Biochemist: The target is a winged helix-turn-helix transcriptional regulator from Nocardioides: MIKVQNISLDPDTRRAWKGQDEVALSRKEFDLVHALITRAGDIVTRDELMRDVWHTSFWTSSKTIDVHLGWVRRKLGDDSRRPHLITTIRGKGLRFEKSEPAA

The starting binder is a nanobody: EVQLVESGGGLVQAGGSLRLFCAASGFTVRYWDMAWLRQAPGKRREWVALISYTGIIDYADSVKDRFTISRDNAKNTVSLQMNSLKPEDTAIYFCARKIGSEYDLWGQGTQVTVSS

Predicted complex (target, then binder):
Amino acid sequence: MIKVQNISLDPDTRRAWKGQDEVALSRKEFDLVHALITRAGDIVTRDELMRDVWHTSFWTSSKTIDVHLGWVRRKLGDDSRRPHLITTIRGKGLRFEKSEPAA
Amino acid sequence: EVQLVESGGGLVQAGGSLRLFCAASGFTVRYWDMAWLRQAPGKRREWVALISYTGIIDYADSVKDRFTISRDNAKNTVSLQMNSLKPEDTAIYFCARKIGSEYDLWGQGTQVTVSS
Repeated sequence: MIKVQNISLDPDTRRAWKGQDEVALSRKEFDLVHALITRAGDIVTRDELMRDVWHTSFWTSSKTIDVHLGWVRRKLGDDSRRPHLITTIRGKGLRFEKSEPAA
Repeated sequence: EVQLVESGGGLVQAGGSLRLFCAASGFTVRYWDMAWLRQAPGKRREWVALISYTGIIDYADSVKDRFTISRDNAKNTVSLQMNSLKPEDTAIYFCARKIGSEYDLWGQGTQVTVSS
């Protein structure tokens, strides 16, 4: 089980939790969180996410990432304007934060 | 209980080949980043090879083109094929499960000794 902050993910059972509460993630939502949380603290590029989650190296838009990120943020209690779990790094990619940002 | 057990180590002459195996229990290697590391006598443990859960493979420069990491999902194992072995490859080889920049599970290691 991978635990970062109050999020737990079990890749073997494909289950996820926010604290003690299980969170139902769709297949692509789970795959997105999995790719990010296993590399917590590192920037995962949009190219890597399209390859690893959507299984394509040929794409013209990564809007599907942003749509799924919005759903994931809502389900995990993250705020897109002031995220504490998943940060968008403009021009680079996404990062699952190891710990809440300092004040 | 999660566990990694390495096997396949031994004594081999320089220029020879050896195949290491890492058997996982208590979790499915398919869903994890897995790595081989090694520690030579008197030296720090160094990374050798990585296979990501999505199948992306990377090697340390010192072993590139000589070593091949692979994964057998049916047997729940990770392997390291080592060709053109050199005396400097002598080390204890460890299998490990990687999370971020760290390793959260280690095997006990298997000795590889390359004689000149």

Where does it sit?

Structural biologist: Its CDR1 loop meets target Met1, Ile2, Pro11, Asp12 and His34. CDR2 lies against the helices carrying target Thr38 and Asp52, while CDR3 reaches Ile2 and Thr38. Numbering is sequential along each chain, with no antibody scheme. All structures and outcomes here are computed, not measured.

Biochemist: What's the binding outcome of Gly100Leu in the binder's CDR3?

Structural biologist: No meaningful predicted shift, so glycine stays. It makes a backbone-to-backbone hydrogen bond with target Thr38, whereas leucine rests against Val4, Thr38 and Ala40. The added packing may just offset the lost bond.

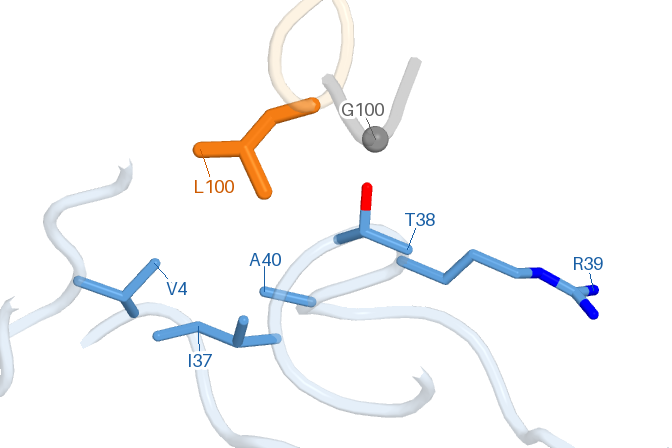
Gly100Leu near target Val4, Thr38 and Ala40, with the old side chain gray, the new one orange and target residues blue. Here and below, any dashes link polar atoms that lie close in one sampled model; a bond that most other predictions lack is treated as absent in the text.

Biochemist: Is the Trp32Arg/Thr54Lys variant a stronger binder than the best design so far?

Structural biologist: No, it is predicted to be weaker. In CDR1, Trp32 covers target Met1, Ile2 and Pro11 and hydrogen-bonds to Asp12; in CDR2, Thr54 bonds to target Asp52. The variant cannot be placed reliably, and neither mutation can be blamed alone.

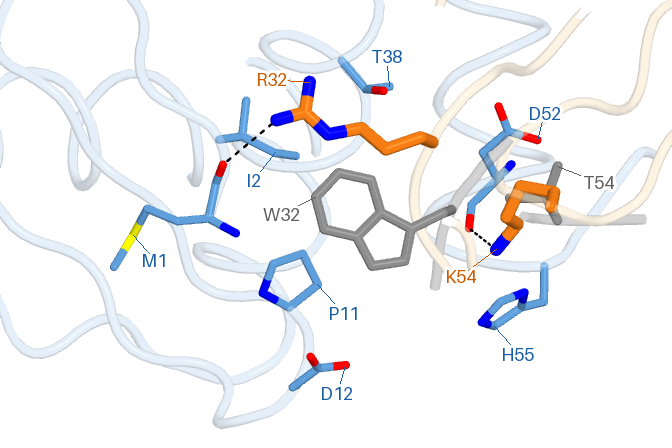
Trp32Arg/Thr54Lys near target Met1, Ile2, Pro11, Asp12 and Asp52.

Biochemist: Does Tyr31Pro strengthen or weaken the complex?

Structural biologist: It weakens it in the prediction. Tyr31, in CDR1, lies against target Pro11 and Asp12, and its backbone hydrogen-bonds to His34. No dependable pose emerges with proline, whose rigid ring may distort that backbone.

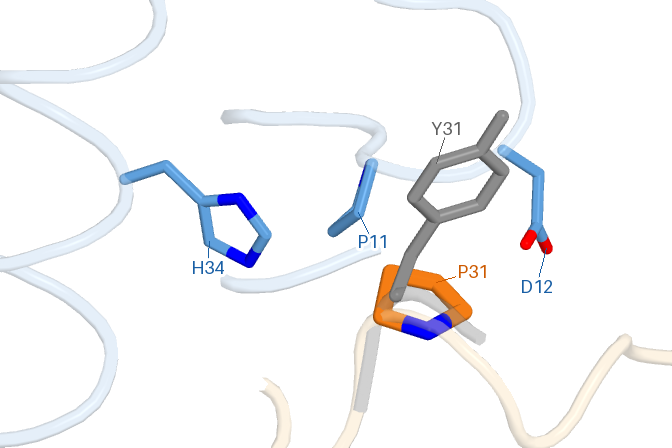
Tyr31Pro near target Pro11, Asp12 and His34.

Biochemist: Will the target be bound less tightly after Ser52Arg in CDR2?

Structural biologist: No, more tightly, by prediction, so Arg52 is kept. Serine only grazes target Arg39, while arginine packs against it. Arginines can stack despite their like charges, which may help here. Still, binder Thr28 loses its backbone bond to target Asp12, and Trp32 lets go of Pro11 and Asp12, so the contacts explain the gain poorly.

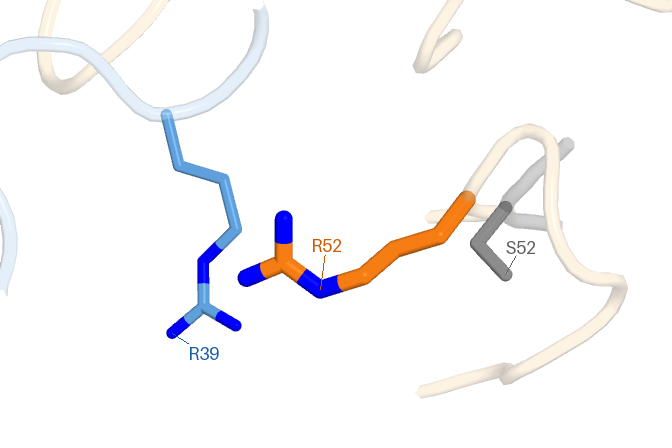
Ser52Arg beside target Arg39.

Biochemist: Is this binder improved by Tyr31Asn/Tyr53Asn?

Structural biologist: It appears not; predicted binding worsens greatly. Asn31 retains target Pro11 and the backbone bond to His34, and bonds to Asp12. In CDR2, Tyr53 lies across target His34, Ala35 and Thr38 and bonds to the Ala35 backbone, whereas Asn53 only bonds to Arg39. Losing that ring is a plausible cause, though other contacts also shift, including a lost salt bridge from binder Glu102 to target Lys98.

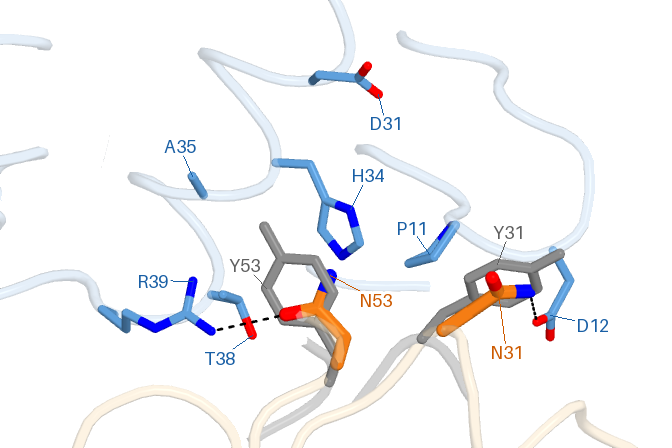
Tyr31Asn/Tyr53Asn near target Pro11, Asp12, His34, Ala35, Thr38 and Arg39.

Biochemist: Does Lys98Arg, in the binder's CDR3, push affinity up or down?

Structural biologist: Down, as computed. Lysine brushes target Thr38, and arginine finds no lasting contact. So small a difference hardly explains the loss.

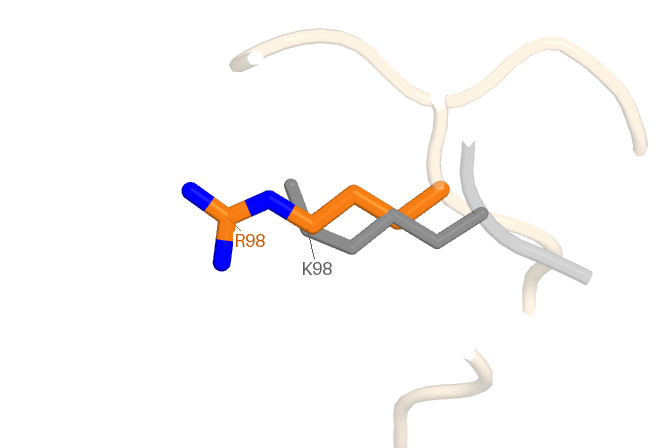
Lys98Arg in the binder, with no target residue close enough to draw.

Biochemist: What's the binding outcome of Tyr53Val/Ile99Gln?

Structural biologist: A large predicted reduction. Valine probably cannot cover the target helix as Tyr53 does, and glutamine puts a polar group where CDR3's Ile99 skims target Ile2, Val4, Ile37 and Thr38. Either could matter, and the variant's pose is uncertain.

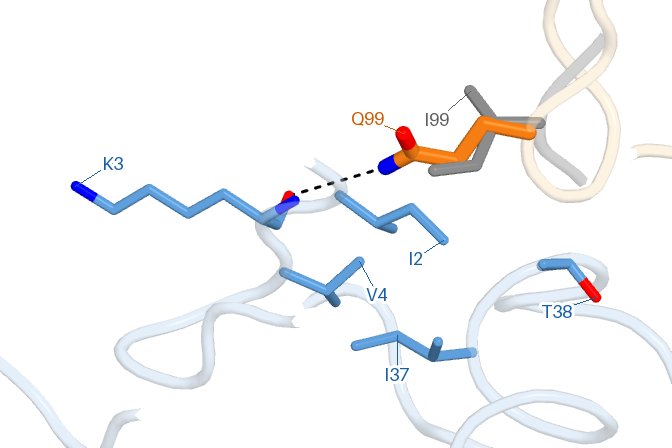
Ile99Gln near target Ile2, Val4, Ile37 and Thr38.

Biochemist: Is the Phe27Leu variant stronger than the best design so far?

Structural biologist: No, it is expected to be weaker. Phe27, in CDR1, has no steady target contact, and leucine just reaches target Asp12. The contacts offer no explanation, though the ring may support the loop's shape.

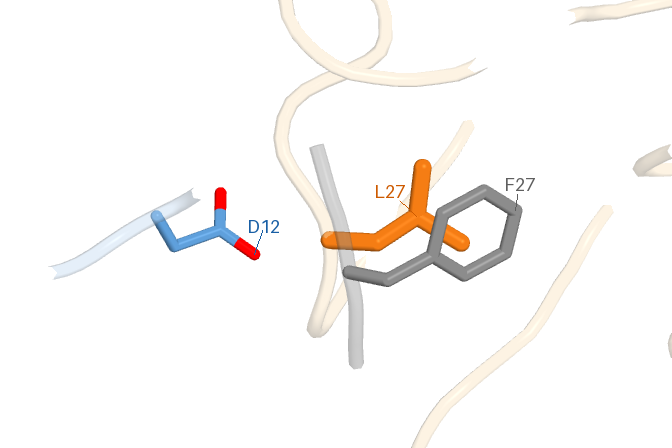
Phe27Leu near target Asp12.

Biochemist: Does Asp33Asn strengthen or weaken the complex?

Structural biologist: It weakens the modelled complex sharply. Asp33, in CDR1, only lightly touches target Thr38 and Arg39, yet asparagine leaves no trustworthy pose. The two are similar in size, so the negative charge may matter, perhaps by balancing target Arg39 and binder Arg52.

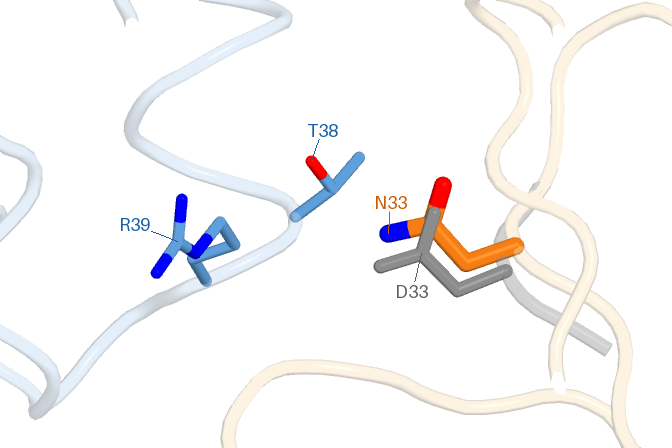
Asp33Asn near target Thr38 and Arg39.

Biochemist: Will the target be bound less tightly after Gly100Ser?

Structural biologist: No, tighter binding is predicted, and Ser100 joins Arg52. Serine keeps the backbone bond to target Thr38, which leucine loses, while packing against Ala40 and bonding to its backbone. A small polar group seems to suit this spot. Binder Thr28 and Trp32 also regain their lost contacts, although Tyr53 loses packing on target Ala35 and binder Glu102 loses its salt bridge.

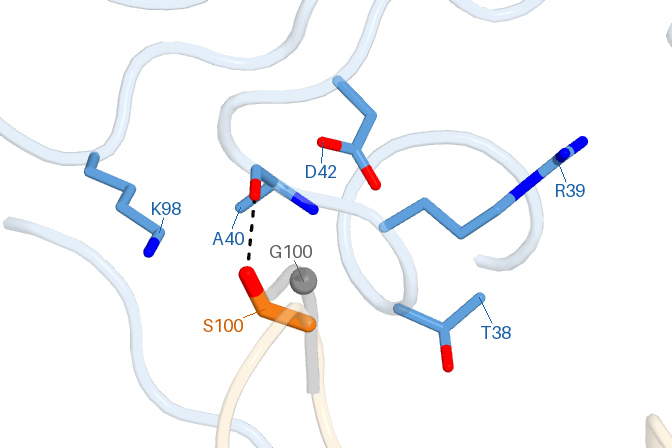
Gly100Ser near target Thr38, Arg39 and Ala40.

Biochemist: Is this binder improved by Tyr31Pro/Tyr53Ser?

Structural biologist: It appears not; computed binding is far worse. Both tyrosines contact target His34, and without them no clear pose emerges. Proline is already unfavorable alone, and serine probably forfeits the ring's packing against the helix.

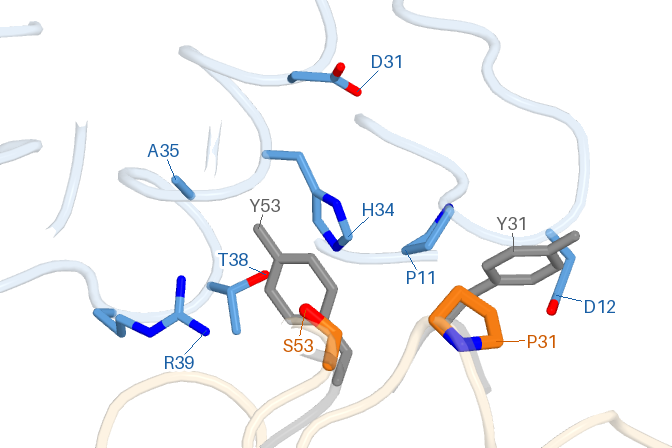
Tyr31Pro/Tyr53Ser near target Pro11, Asp12, His34, Ala35 and Thr38.

Biochemist: Does Thr28Ser/Trp32Val push affinity up or down?

Structural biologist: Far down, in the prediction. Ser28 keeps a hydrogen bond to target Asp12 but loses the backbone one. Val32 holds none of tryptophan's contacts, presumably being too short. Elsewhere, binder Ser100 leaves target Ala40, and a new salt bridge from binder Arg52 to target Glu48 apparently cannot compensate.

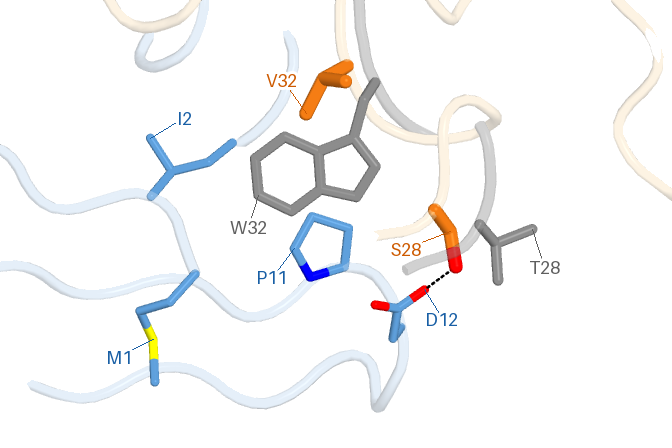
Thr28Ser/Trp32Val near target Met1, Ile2, Pro11 and Asp12.

Biochemist: What's the binding outcome of Thr54Val?

Structural biologist: No meaningful shift is predicted, so threonine stays. In the best design so far it simply rests against target Asp52, as does the similarly shaped valine. Its hydroxyl seems dispensable.

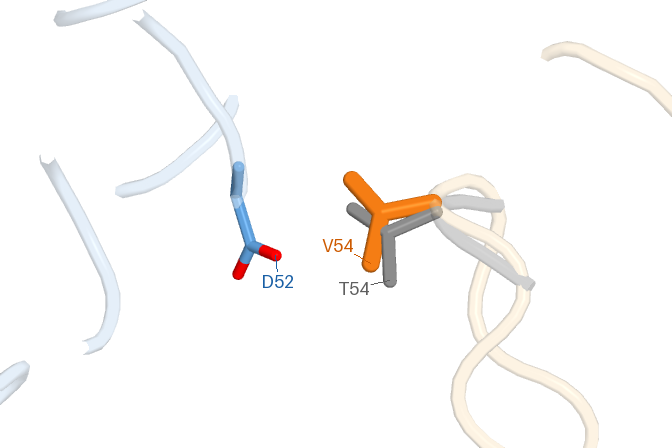
Thr54Val beside target Asp52.

Biochemist: Is the Tyr31Ser variant a stronger binder?

Structural biologist: No, about equivalent as modelled, and tyrosine stays. Serine gives up packing on target Asp12 but retains Pro11 and the backbone bond to His34. Together with the proline result, this suggests that the backbone matters more here than the ring.

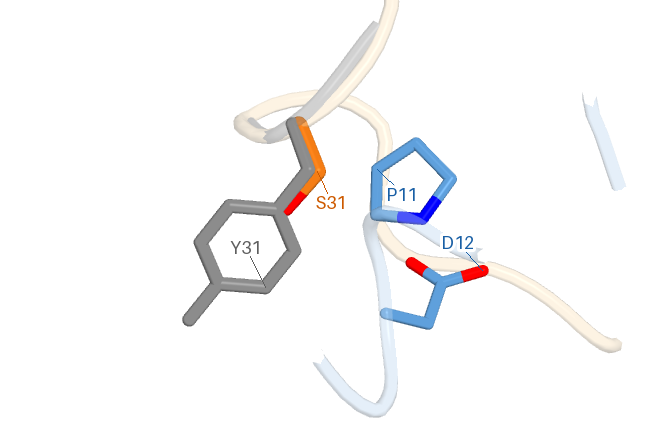
Tyr31Ser near target Pro11 and Asp12.

Biochemist: Does Trp32Tyr/Ile56Arg strengthen or weaken the complex?

Structural biologist: It strengthens the predicted complex, and both mutations are kept. Tyr32 preserves aromatic packing on target Ile2 and Pro11, and bonds to the Met1 backbone instead of Asp12. In CDR2, Arg56 trades isoleucine's packing on target Arg51 for a place near the like-charged Arg39, which is no obvious benefit. Binder Asp33 and Tyr53 also gain packing on target Thr38 and Ala35, respectively. Neither mutation can take sole credit.

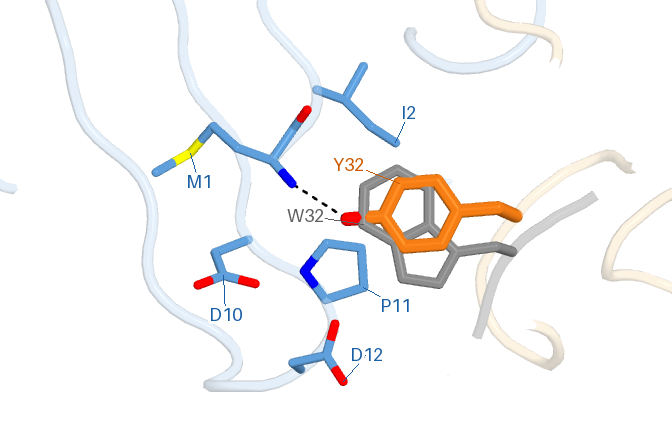
Trp32Tyr near target Met1, Ile2, Pro11 and Asp12.

Biochemist: Will the target be bound less tightly after Tyr32Trp/Arg56Ser?

Structural biologist: Yes, less tightly, by prediction. Tryptophan bonds to target Asp12 again in place of the Met1 backbone, Ser56 has no steady partner, and binder Asp33 loses its packing on target Thr38. Both positions change, so their roles remain entangled.

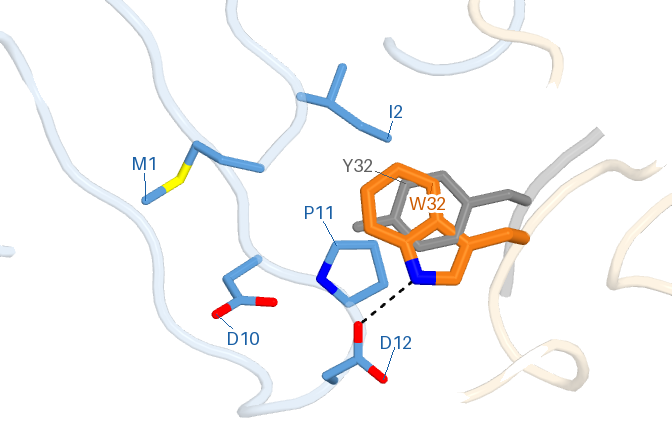
Tyr32Trp near target Met1, Ile2, Pro11 and Asp12.

Biochemist: Is the binder improved by Tyr32Trp/Ser100Ala?

Structural biologist: It appears not; predicted binding worsens. Ala100 keeps the bond to target Thr38 and the packing on Ala40, but the hydrogen bonds to the Ala40 and Met1 backbones disappear, as does binder Asp33's packing. Binder Arg56 gains a salt bridge to target Asp52, apparently too little to replace them.

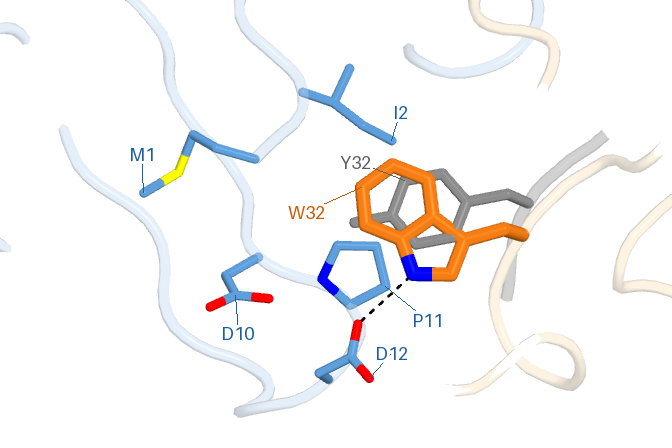
Tyr32Trp beside target Met1, Ile2, Asp10, Pro11 and Asp12.

Biochemist: Which design is best overall?

Structural biologist: The one carrying Trp32Tyr/Ser52Arg/Ile56Arg/Gly100Ser, which has a confidently modelled interface and is predicted to bind far better than the start: EVQLVESGGGLVQAGGSLRLFCAASGFTVRYYDMAWLRQAPGKRREWVALIRYTGRIDYADSVKDRFTISRDNAKNTVSLQMNSLKPEDTAIYFCARKISSEYDLWGQGTQVTVSS

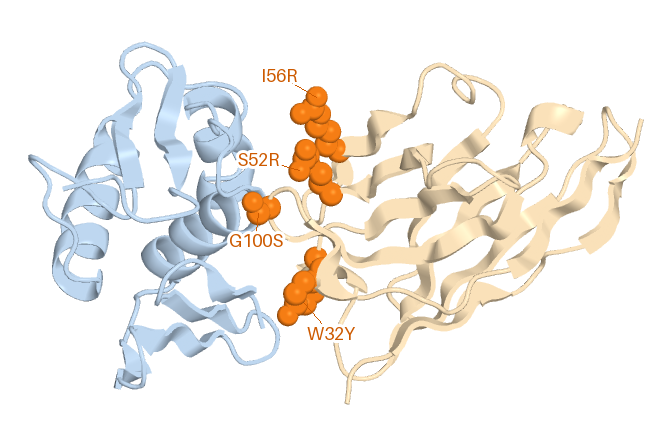
The final complex, with the target pale blue, the binder pale orange and side chains that differ from the start as orange spheres.

Biochemist: What does this target want from a binder?

Structural biologist: The predictions favor aromatic rings at binder positions 32 and 53, both tyrosine in the best design, against target Ile2 and Pro11 and the helix from His34 to Thr38, though that evidence comes from paired mutations. They favor serine at 100, which, like those tyrosines, bonds to the target's backbone. Near target Arg39 they prefer aspartate at 33 and arginine at 52, while the separate value of Arg56 is unresolved. Binder Thr28 holds target Asp12, position 31 tolerates serine, and position 54 tolerates valine.

They argue against proline at 31, removing the charge at 33, and combinations that strip the ring from 32 or 53. They also favor keeping binder Phe27 and Lys98, where even conservative mutations lower predicted binding despite little contact with the target.